Client: Which surface does this minibinder cover on its target, a DUF6291 domain-containing protein from Oscillospiraceae?

Target: MNNPKRGFVIYFDNYPMLLEMPPEQRGLLFTALIQYADGRWRGDVTDPEEILVRWPSMGPQAQMGFRFMASAVDRDTQRWLLRRQAGERRRQQAREEGQSSKIHGSTVPCARAEPPDNHYSTDLEQTRRLVERIRSGGEETHGAI

Starting binder: SSVKEAKEEAQSFGKFAQLFIENMLKMLEEEEEDDDDDDDEDEFNEKFREKLRKLANLVLKMEEKMLKKLEKAEAKEAAAEKN

Co-folded model of the target and the binder:
């Protein structure tokens, strides 16, 4: 009857980003994500910064990784809640109608091949340029230390 | 060793930022491919995308800050002694 959310997802695509953190920072990040994900579906927390203040030892990479992965937790938690609500609506609707209906609609209008560029690419192109600039500067060969 | 620390920090963060943005791009592409959603989710999906854009801009600002910190450390070392 009570069906709590049993966990959260870490995506394979997160792996290269996570490897750039020291192991102890990954441990802090993982533990903070558990706190956030458990609090999120319960409604006890809605802002990742509420969790981050508890973890002053996180470095900048772990903090940004947390904010990013917490955003995915938000999306996935909302999808979980919507699936639960949709299932309840379907049961209620079926009782009221008392009949089956066709559910095999056509899947796709073909106009999805090209997303608008100005929605994502402009900001991310600037992010990419700065990353390449920092990467060049950070790899300077005359690190005289 | 302040220059060495600032250089290592900027190099490490720059690599992380690139991988962070690549991960974000993949997530944004997945979001566009999910076409079973109704109008109820349109506002939520837009808020999610805006959150990711703000994080991308934040990572850029952090990279800028680390580059300025490195430049400051290099200037201090040059003023104090010869390289």
């Amino acid at each position: 009857m009570n069906n709590p959310k049993r966990g959260f997802v870490i995506y394979f695509d997160n792996y290269p980003m996570l490897l750039e953190m020291p192991p102890e920072q990954r441990g802090l990040l993982f533990t903070a994500l558990i706190q956030y994900a458990d609090g999120r579906w319960r409604g006890d927390v809605t802002d990742p910064e509420e969790i981050l203040v508890r973890w002053p030892s996180m470095g900048p990479q772990a903090q940004m990784g947390f904010r990013f992965m917490a955003s995915a937790v938000d999306r996935d938690t909302q999808r979980w809640l919507l699936r639960r609500q949709a299932g309840e609506r379907r049961r209620q609707q079926a009782r009221e109608e008392g009949q089956s209906s066709k559910i095999h609609g056509s899947t796709v209008p073909c106009a999805r091949a090209e997303p608008p560029d100005n929605h994502y690419s402009t900001d991310l192109e600037q992010t990419r340029r700065l990353v390449e600039r920092i990467r060049s500067g950070g790899e300077e060969t005359h690190g005289a230390i | 060793s302040s220059v060495k620390e600032a250089k290592e920090e900027a190099q490490s963060f720059g690599k992380f930022a690139q991988l962070f943005i690549e991960n974000m791009l993949k997530m944004l592409e997945e979001e566009e491919e999910d076409d079973d959603d109704d109008d109820d989710e349109d506002e939520f999906n837009e808020k999610f995308r805006e959150k990711l854009r703000k994080l991308a801009n934040l990572v850029l600002k952090m990279e800028e800050k680390m580059l300025k910190k490195l430049e400051k450390a290099e200037a201090k070392e040059a003023a104090a002694e010869k390289n």

Consultant: Its two helices lie across a helical patch of methionine, proline and phenylalanine, rimmed by charged residues. All structures and outcomes here are computed, and none has been checked by experiment. Each mutant is compared with the reference, the best design so far.

Client: What about L19I/V59I? The leucine touches target Pro16, Met17 and Glu20, and the valine target Met64.

Consultant: The pair is predicted to be neutral and is not kept. Binder Ile19 has the same partners, while Ile59 only grazes target Met64. These similar hydrophobic side chains apparently offer nothing extra.

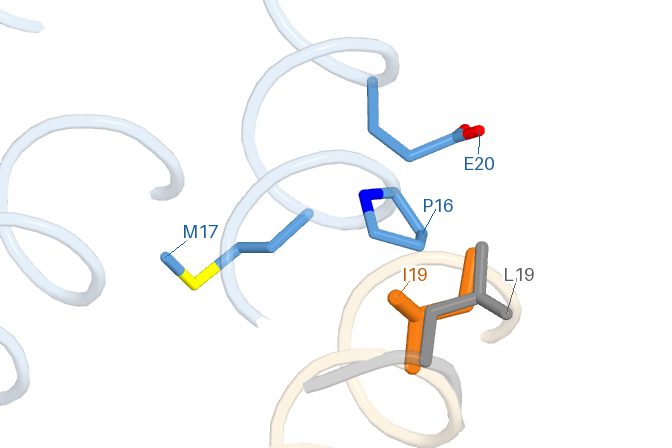
L19I beside target Pro16, Met17 and Glu20, with the old side chain gray, the new one orange and the target's residues blue. Here and below, any dashes link polar atoms that lie close in one sampled model; some don't hold up in repeat predictions, and the text doesn't count them.

Client: And K7Q/E77M, where neither original residue has a steady target contact?

Consultant: The prediction is neutral, so the reference stands. Binder Gln7 reaches target Tyr120, but contacts with target Arg79 and Leu82 disappear elsewhere, perhaps cancelling the gain.

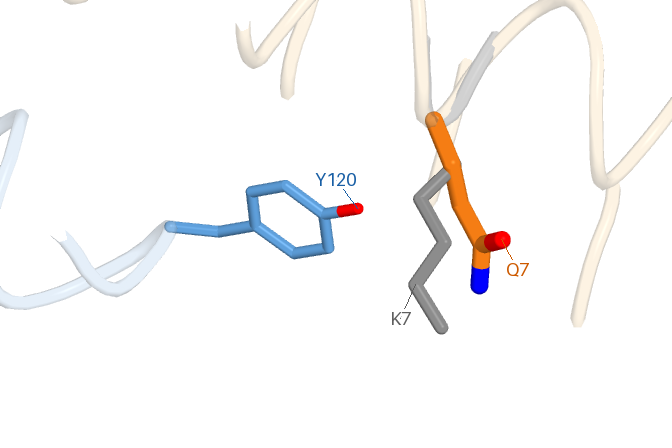
K7Q with target Tyr120.

Client: In K26M/F44W, the lysine forms a salt bridge with target Asp13, and the phenylalanine rests on target Arg75 and Gln78.

Consultant: This too is predicted to be neutral and is set aside. Binder Met26 still touches target Asp13, and Trp44 meets target Asp74 and Gln78. The salt bridge seems dispensable.

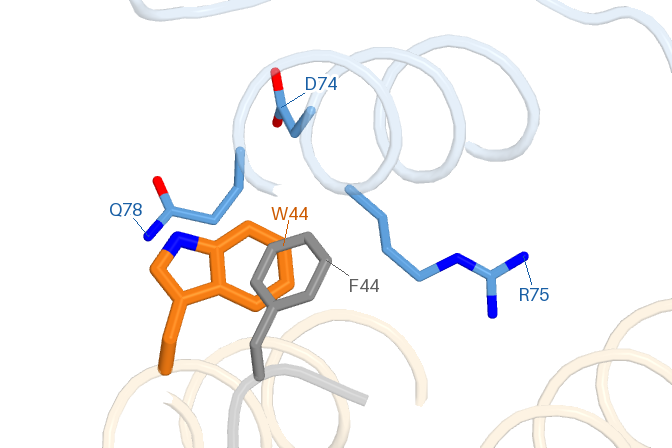
F44W with target Asp74, Arg75 and Gln78.

Client: How does I21V/L58Y fare? The isoleucine brushes target Thr127, and the leucine sits against target Met64.

Consultant: It is predicted to be deleterious. Binder Val21 meets target Leu130 and Ile134, and Tyr58 meets target Met64 and Arg67. Binder Leu55 loses its contact with that methionine, so the tyrosine may crowd its neighbour.

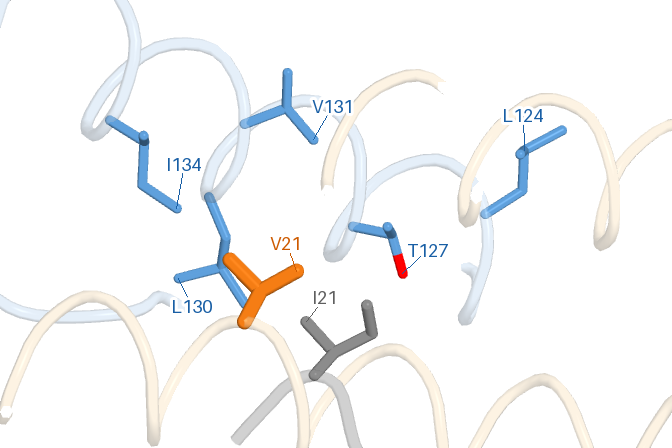
I21V with target Thr127, Leu130 and Ile134.

Client: What of K7R/L28E, at two positions without steady target partners?

Consultant: A deleterious effect is predicted. Neither new residue engages, but the binder shifts and its Glu31 loses a salt bridge to target Arg75. Replacing leucine with a charge might disturb the binder's own packing.

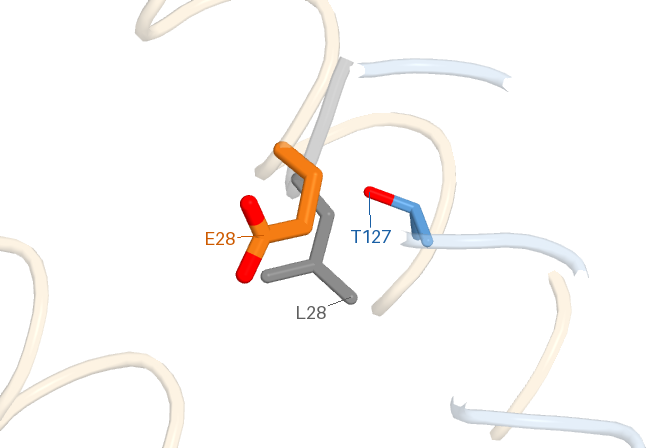
L28E with target Thr127.

Client: F16M/L52I changes a phenylalanine touching target Met17, Glu20, Gln61 and Met64, and a leucine touching target Phe68.

Consultant: That is predicted to be strongly deleterious, and the binder cannot be placed reliably. Losing a broad aromatic contact could be responsible, as could putting a beta-branched residue in the helix.

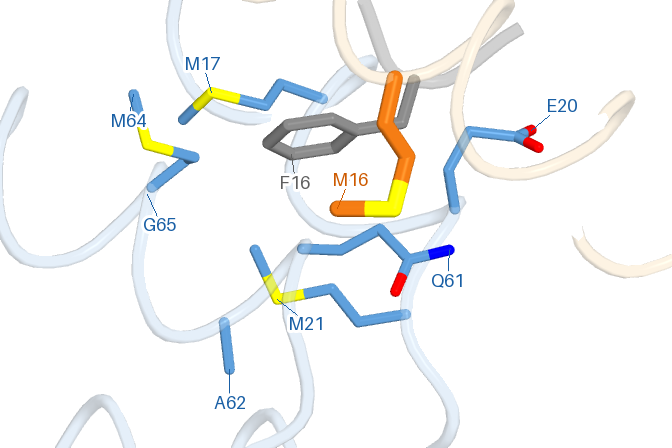
F16M with target Met17, Glu20, Gln61 and Met64.

Client: And A17Y/E64V? Neither original residue consistently meets the target.

Consultant: This mutant is predicted to be deleterious. Binder Tyr17 reaches target Met64, while the binder moves and its Phe16 loses that same partner. The new ring may compete with the existing one.

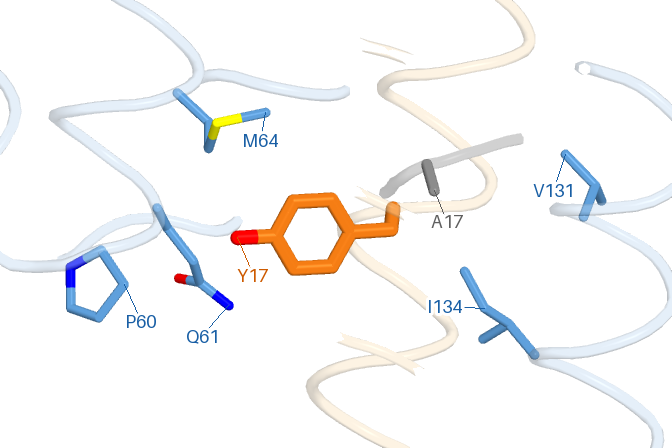
A17Y with target Pro60, Gln61 and Met64.

Client: In F13Y/L25Q, the phenylalanine lies on target Pro60 and Gln61, and the leucine has no steady partner.

Consultant: Together they are predicted to be deleterious. Binder Tyr13 keeps both contacts and Gln25 makes none, yet the binder shifts, separating its Val59 and Leu60 from target Met64 and Thr127. Added polarity at either site might be the cause.

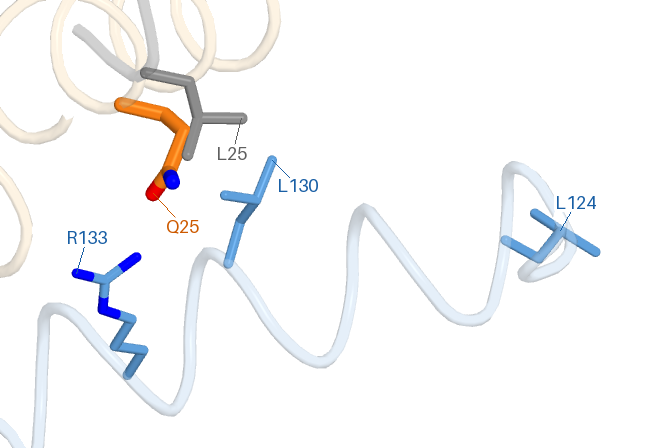
L25Q with target Leu124, Leu130 and Arg133.

Client: F13L/L60E changes that same phenylalanine and the leucine on target Thr127.

Consultant: The predicted effect is strongly deleterious. In a shifted arrangement, binder Leu13 hardly reaches target Gln61, and Glu60 has no lasting contact. Hydrophobic packing probably suffers, though the two substitutions cannot be separated.

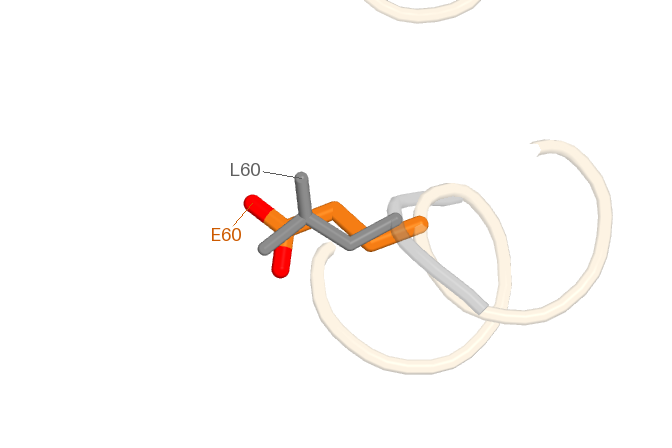
The binder's L60E substitution.

Client: What about K7N/N23L? The lysine has no steady partner, while the asparagine touches target Asp13 and Phe68 and hydrogen-bonds to target Asn14.

Consultant: It is predicted to be strongly deleterious, with no trustworthy bound arrangement. A leucine side chain cannot make that hydrogen bond, which may help position the helix.

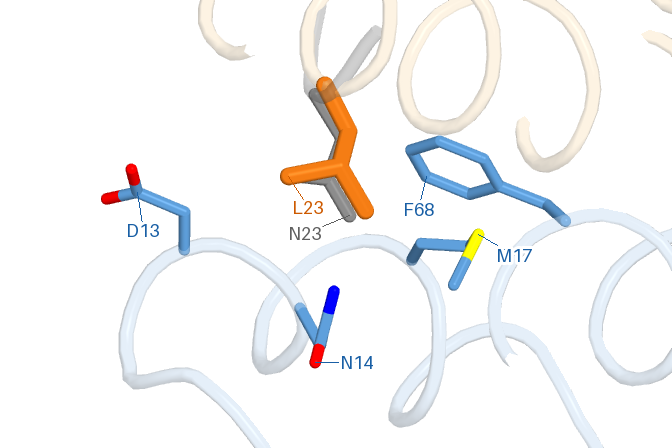
N23L with target Asp13, Asn14 and Phe68.

Client: E32W/L52T replaces a glutamate lacking steady contacts and the leucine on target Phe68.

Consultant: Strongly deleterious is again the prediction. The binder moves, its Trp32 meeting target Arg79 and its Thr52 only skimming target Phe68 and Ile134. Both replacements at binder position 52 are beta-branched, so leucine's shape may matter.

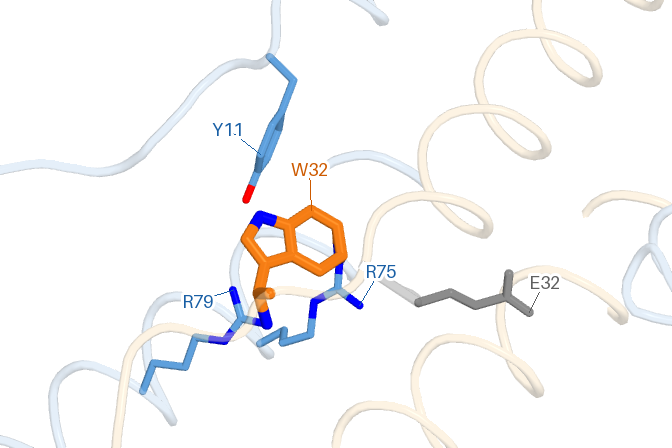
E32W with target Tyr11, Arg75 and Arg79.

Client: And N23W/A56N, changing the asparagine bonded to target Asn14 and an alanine without regular contacts?

Consultant: The pair is predicted to be strongly deleterious, leaving the binder's placement uncertain. Taken with the leucine mutant, this suggests that binder position 23 suits a small polar residue.

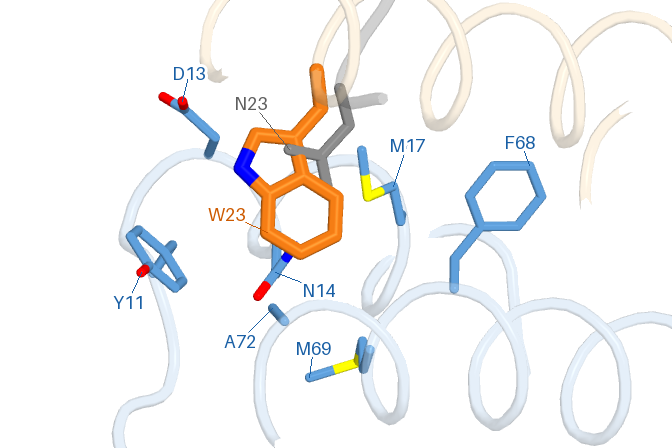
N23W with target Asp13, Asn14 and Phe68.

Client: In V3I/Q18A, neither original residue steadily touches the target.

Consultant: Even so, the mutant is predicted to be strongly deleterious, and no dependable complex emerges. The reference's contacts do not explain this.

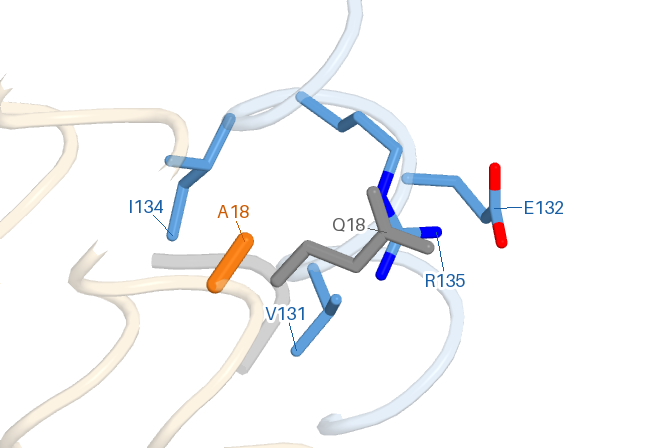
Q18A with target Val131, Ile134 and Arg135.

Client: How about L28I/E63V, also at positions without steady contacts?

Consultant: It is predicted to be deleterious. Binder Ile28 grazes target Leu124 and Val63 meets target Ile134, but the binder shifts and its Val59 leaves target Met64. The new hydrophobic contact may favor a poorer arrangement.

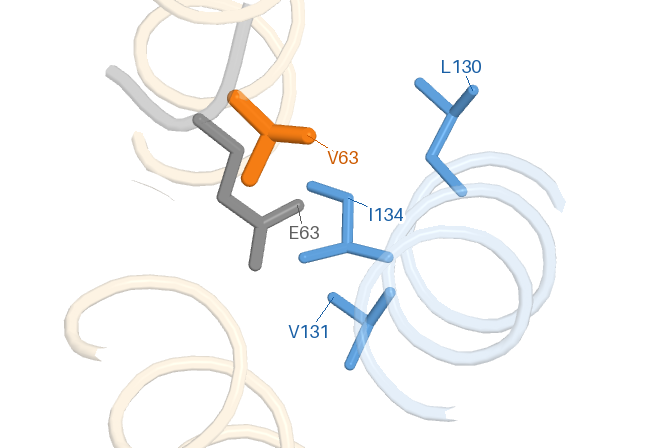
E63V with target Leu130, Val131 and Ile134.

Client: V3W/K26H replaces a valine with no steady partner and the lysine paired with target Asp13.

Consultant: The effect is predicted to be neutral, so the starting design remains the reference. Binder Trp3 finds no partner, and His26 touches target Asp13 without the salt bridge, again suggesting that the bridge adds little.

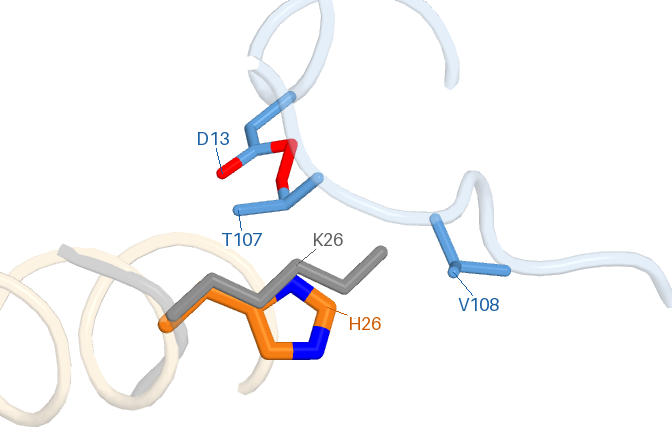
K26H with target Asp13, Thr107 and Val108.

Client: What of F44V/R53K? The phenylalanine lies on target Arg75 and Gln78, and the arginine has no steady contact.

Consultant: This mutant is predicted to be beneficial and becomes the reference. Binder Val44 keeps both partners, while Lys53 lies against target Ile134 and Arg135, hydrogen-bonding to the latter's backbone. Binder Gln18, Asn23 and Asn45 gain hydrogen bonds to the target's Gln126, Asp13 backbone and Arg79, respectively. These gains plausibly outweigh contacts lost by binder Met27 and Asp34, but neither substitution can be credited alone.

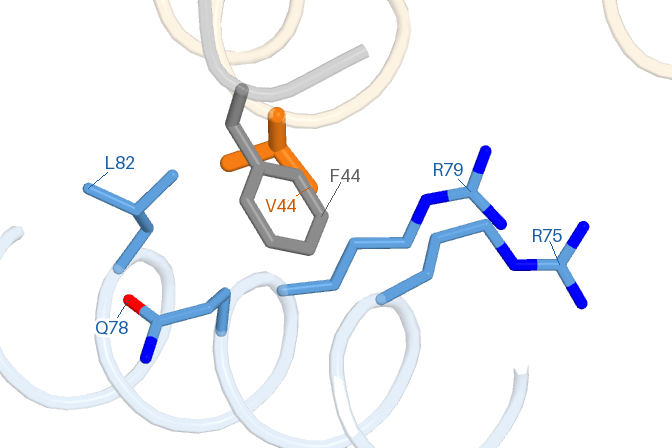
F44V with target Arg75, Gln78 and Arg79.

Client: And L19K/E31Q? The leucine touches target Pro16, Met17 and Glu20, and the glutamate forms salt bridges with target Arg75 and Arg79.

Consultant: A beneficial effect is predicted, and both are carried forward. Binder Lys19 still rests on target Pro16 and Met17, Gln31 hydrogen-bonds to target Arg75, and Glu63 gains a bond to the backbone of target Leu124. Lysine may preserve packing through its carbon chain while its charge suits nearby target Glu20, although no salt bridge appears.

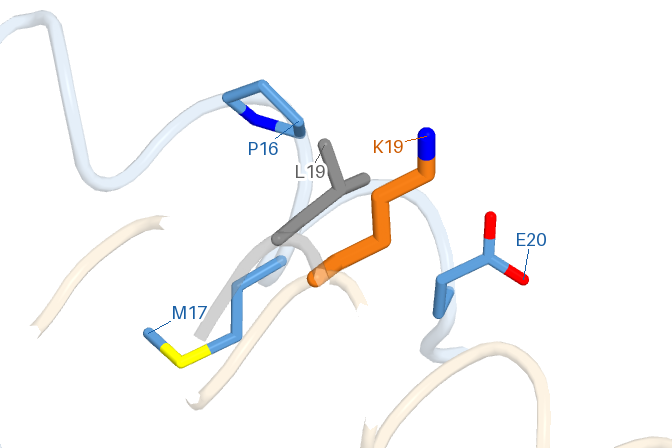
L19K with target Pro16, Met17 and Glu20.

Client: Which design is best overall?

Consultant: The one carrying L19K/E31Q/F44V/R53K, which is predicted to be far better than the start and has a confidently modelled interface: SSVKEAKEEAQSFGKFAQKFIENMLKMLEEQEEDDDDDDDEDEVNEKFREKLKKLANLVLKMEEKMLKKLEKAEAKEAAAEKN

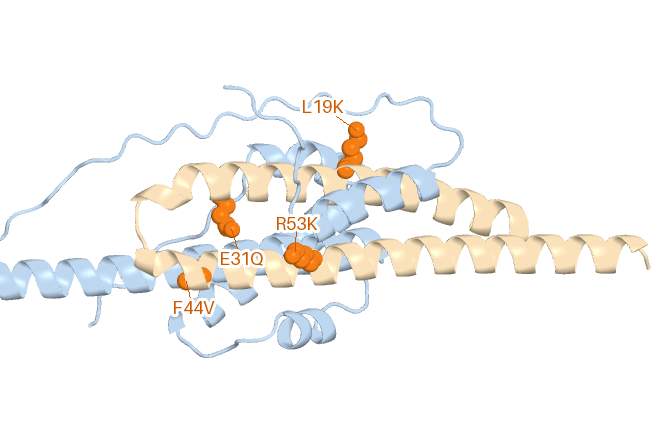
The final complex, with the target pale blue, the binder pale orange and the substituted side chains as orange spheres.

Client: So what does this target want from a binder?

Consultant: The predictions favor a hydrophobic centre, with binder Phe13, Phe16, Phe20, Leu52 and Leu55 covering target Met17, Pro60, Met64 and Phe68, and a small hydrogen-bonding residue, binder Asn23, beside them. In the best design, binder Ile21, Leu25, Lys53, Ala56 and Leu60 also cover the target helix from Thr127 to Arg135. At the rim, they accommodate lysine at binder position 19, glutamine at 31 and valine at 44, and several salt bridges seem optional.

Because the substitutions come in pairs, the warnings are inferences. The predictions discourage removing the rings at binder positions 13 and 16, placing hydrophobic bulk at 23, adding rings at 17 or 58, beta-branching at 52, and introducing negative charge at 60.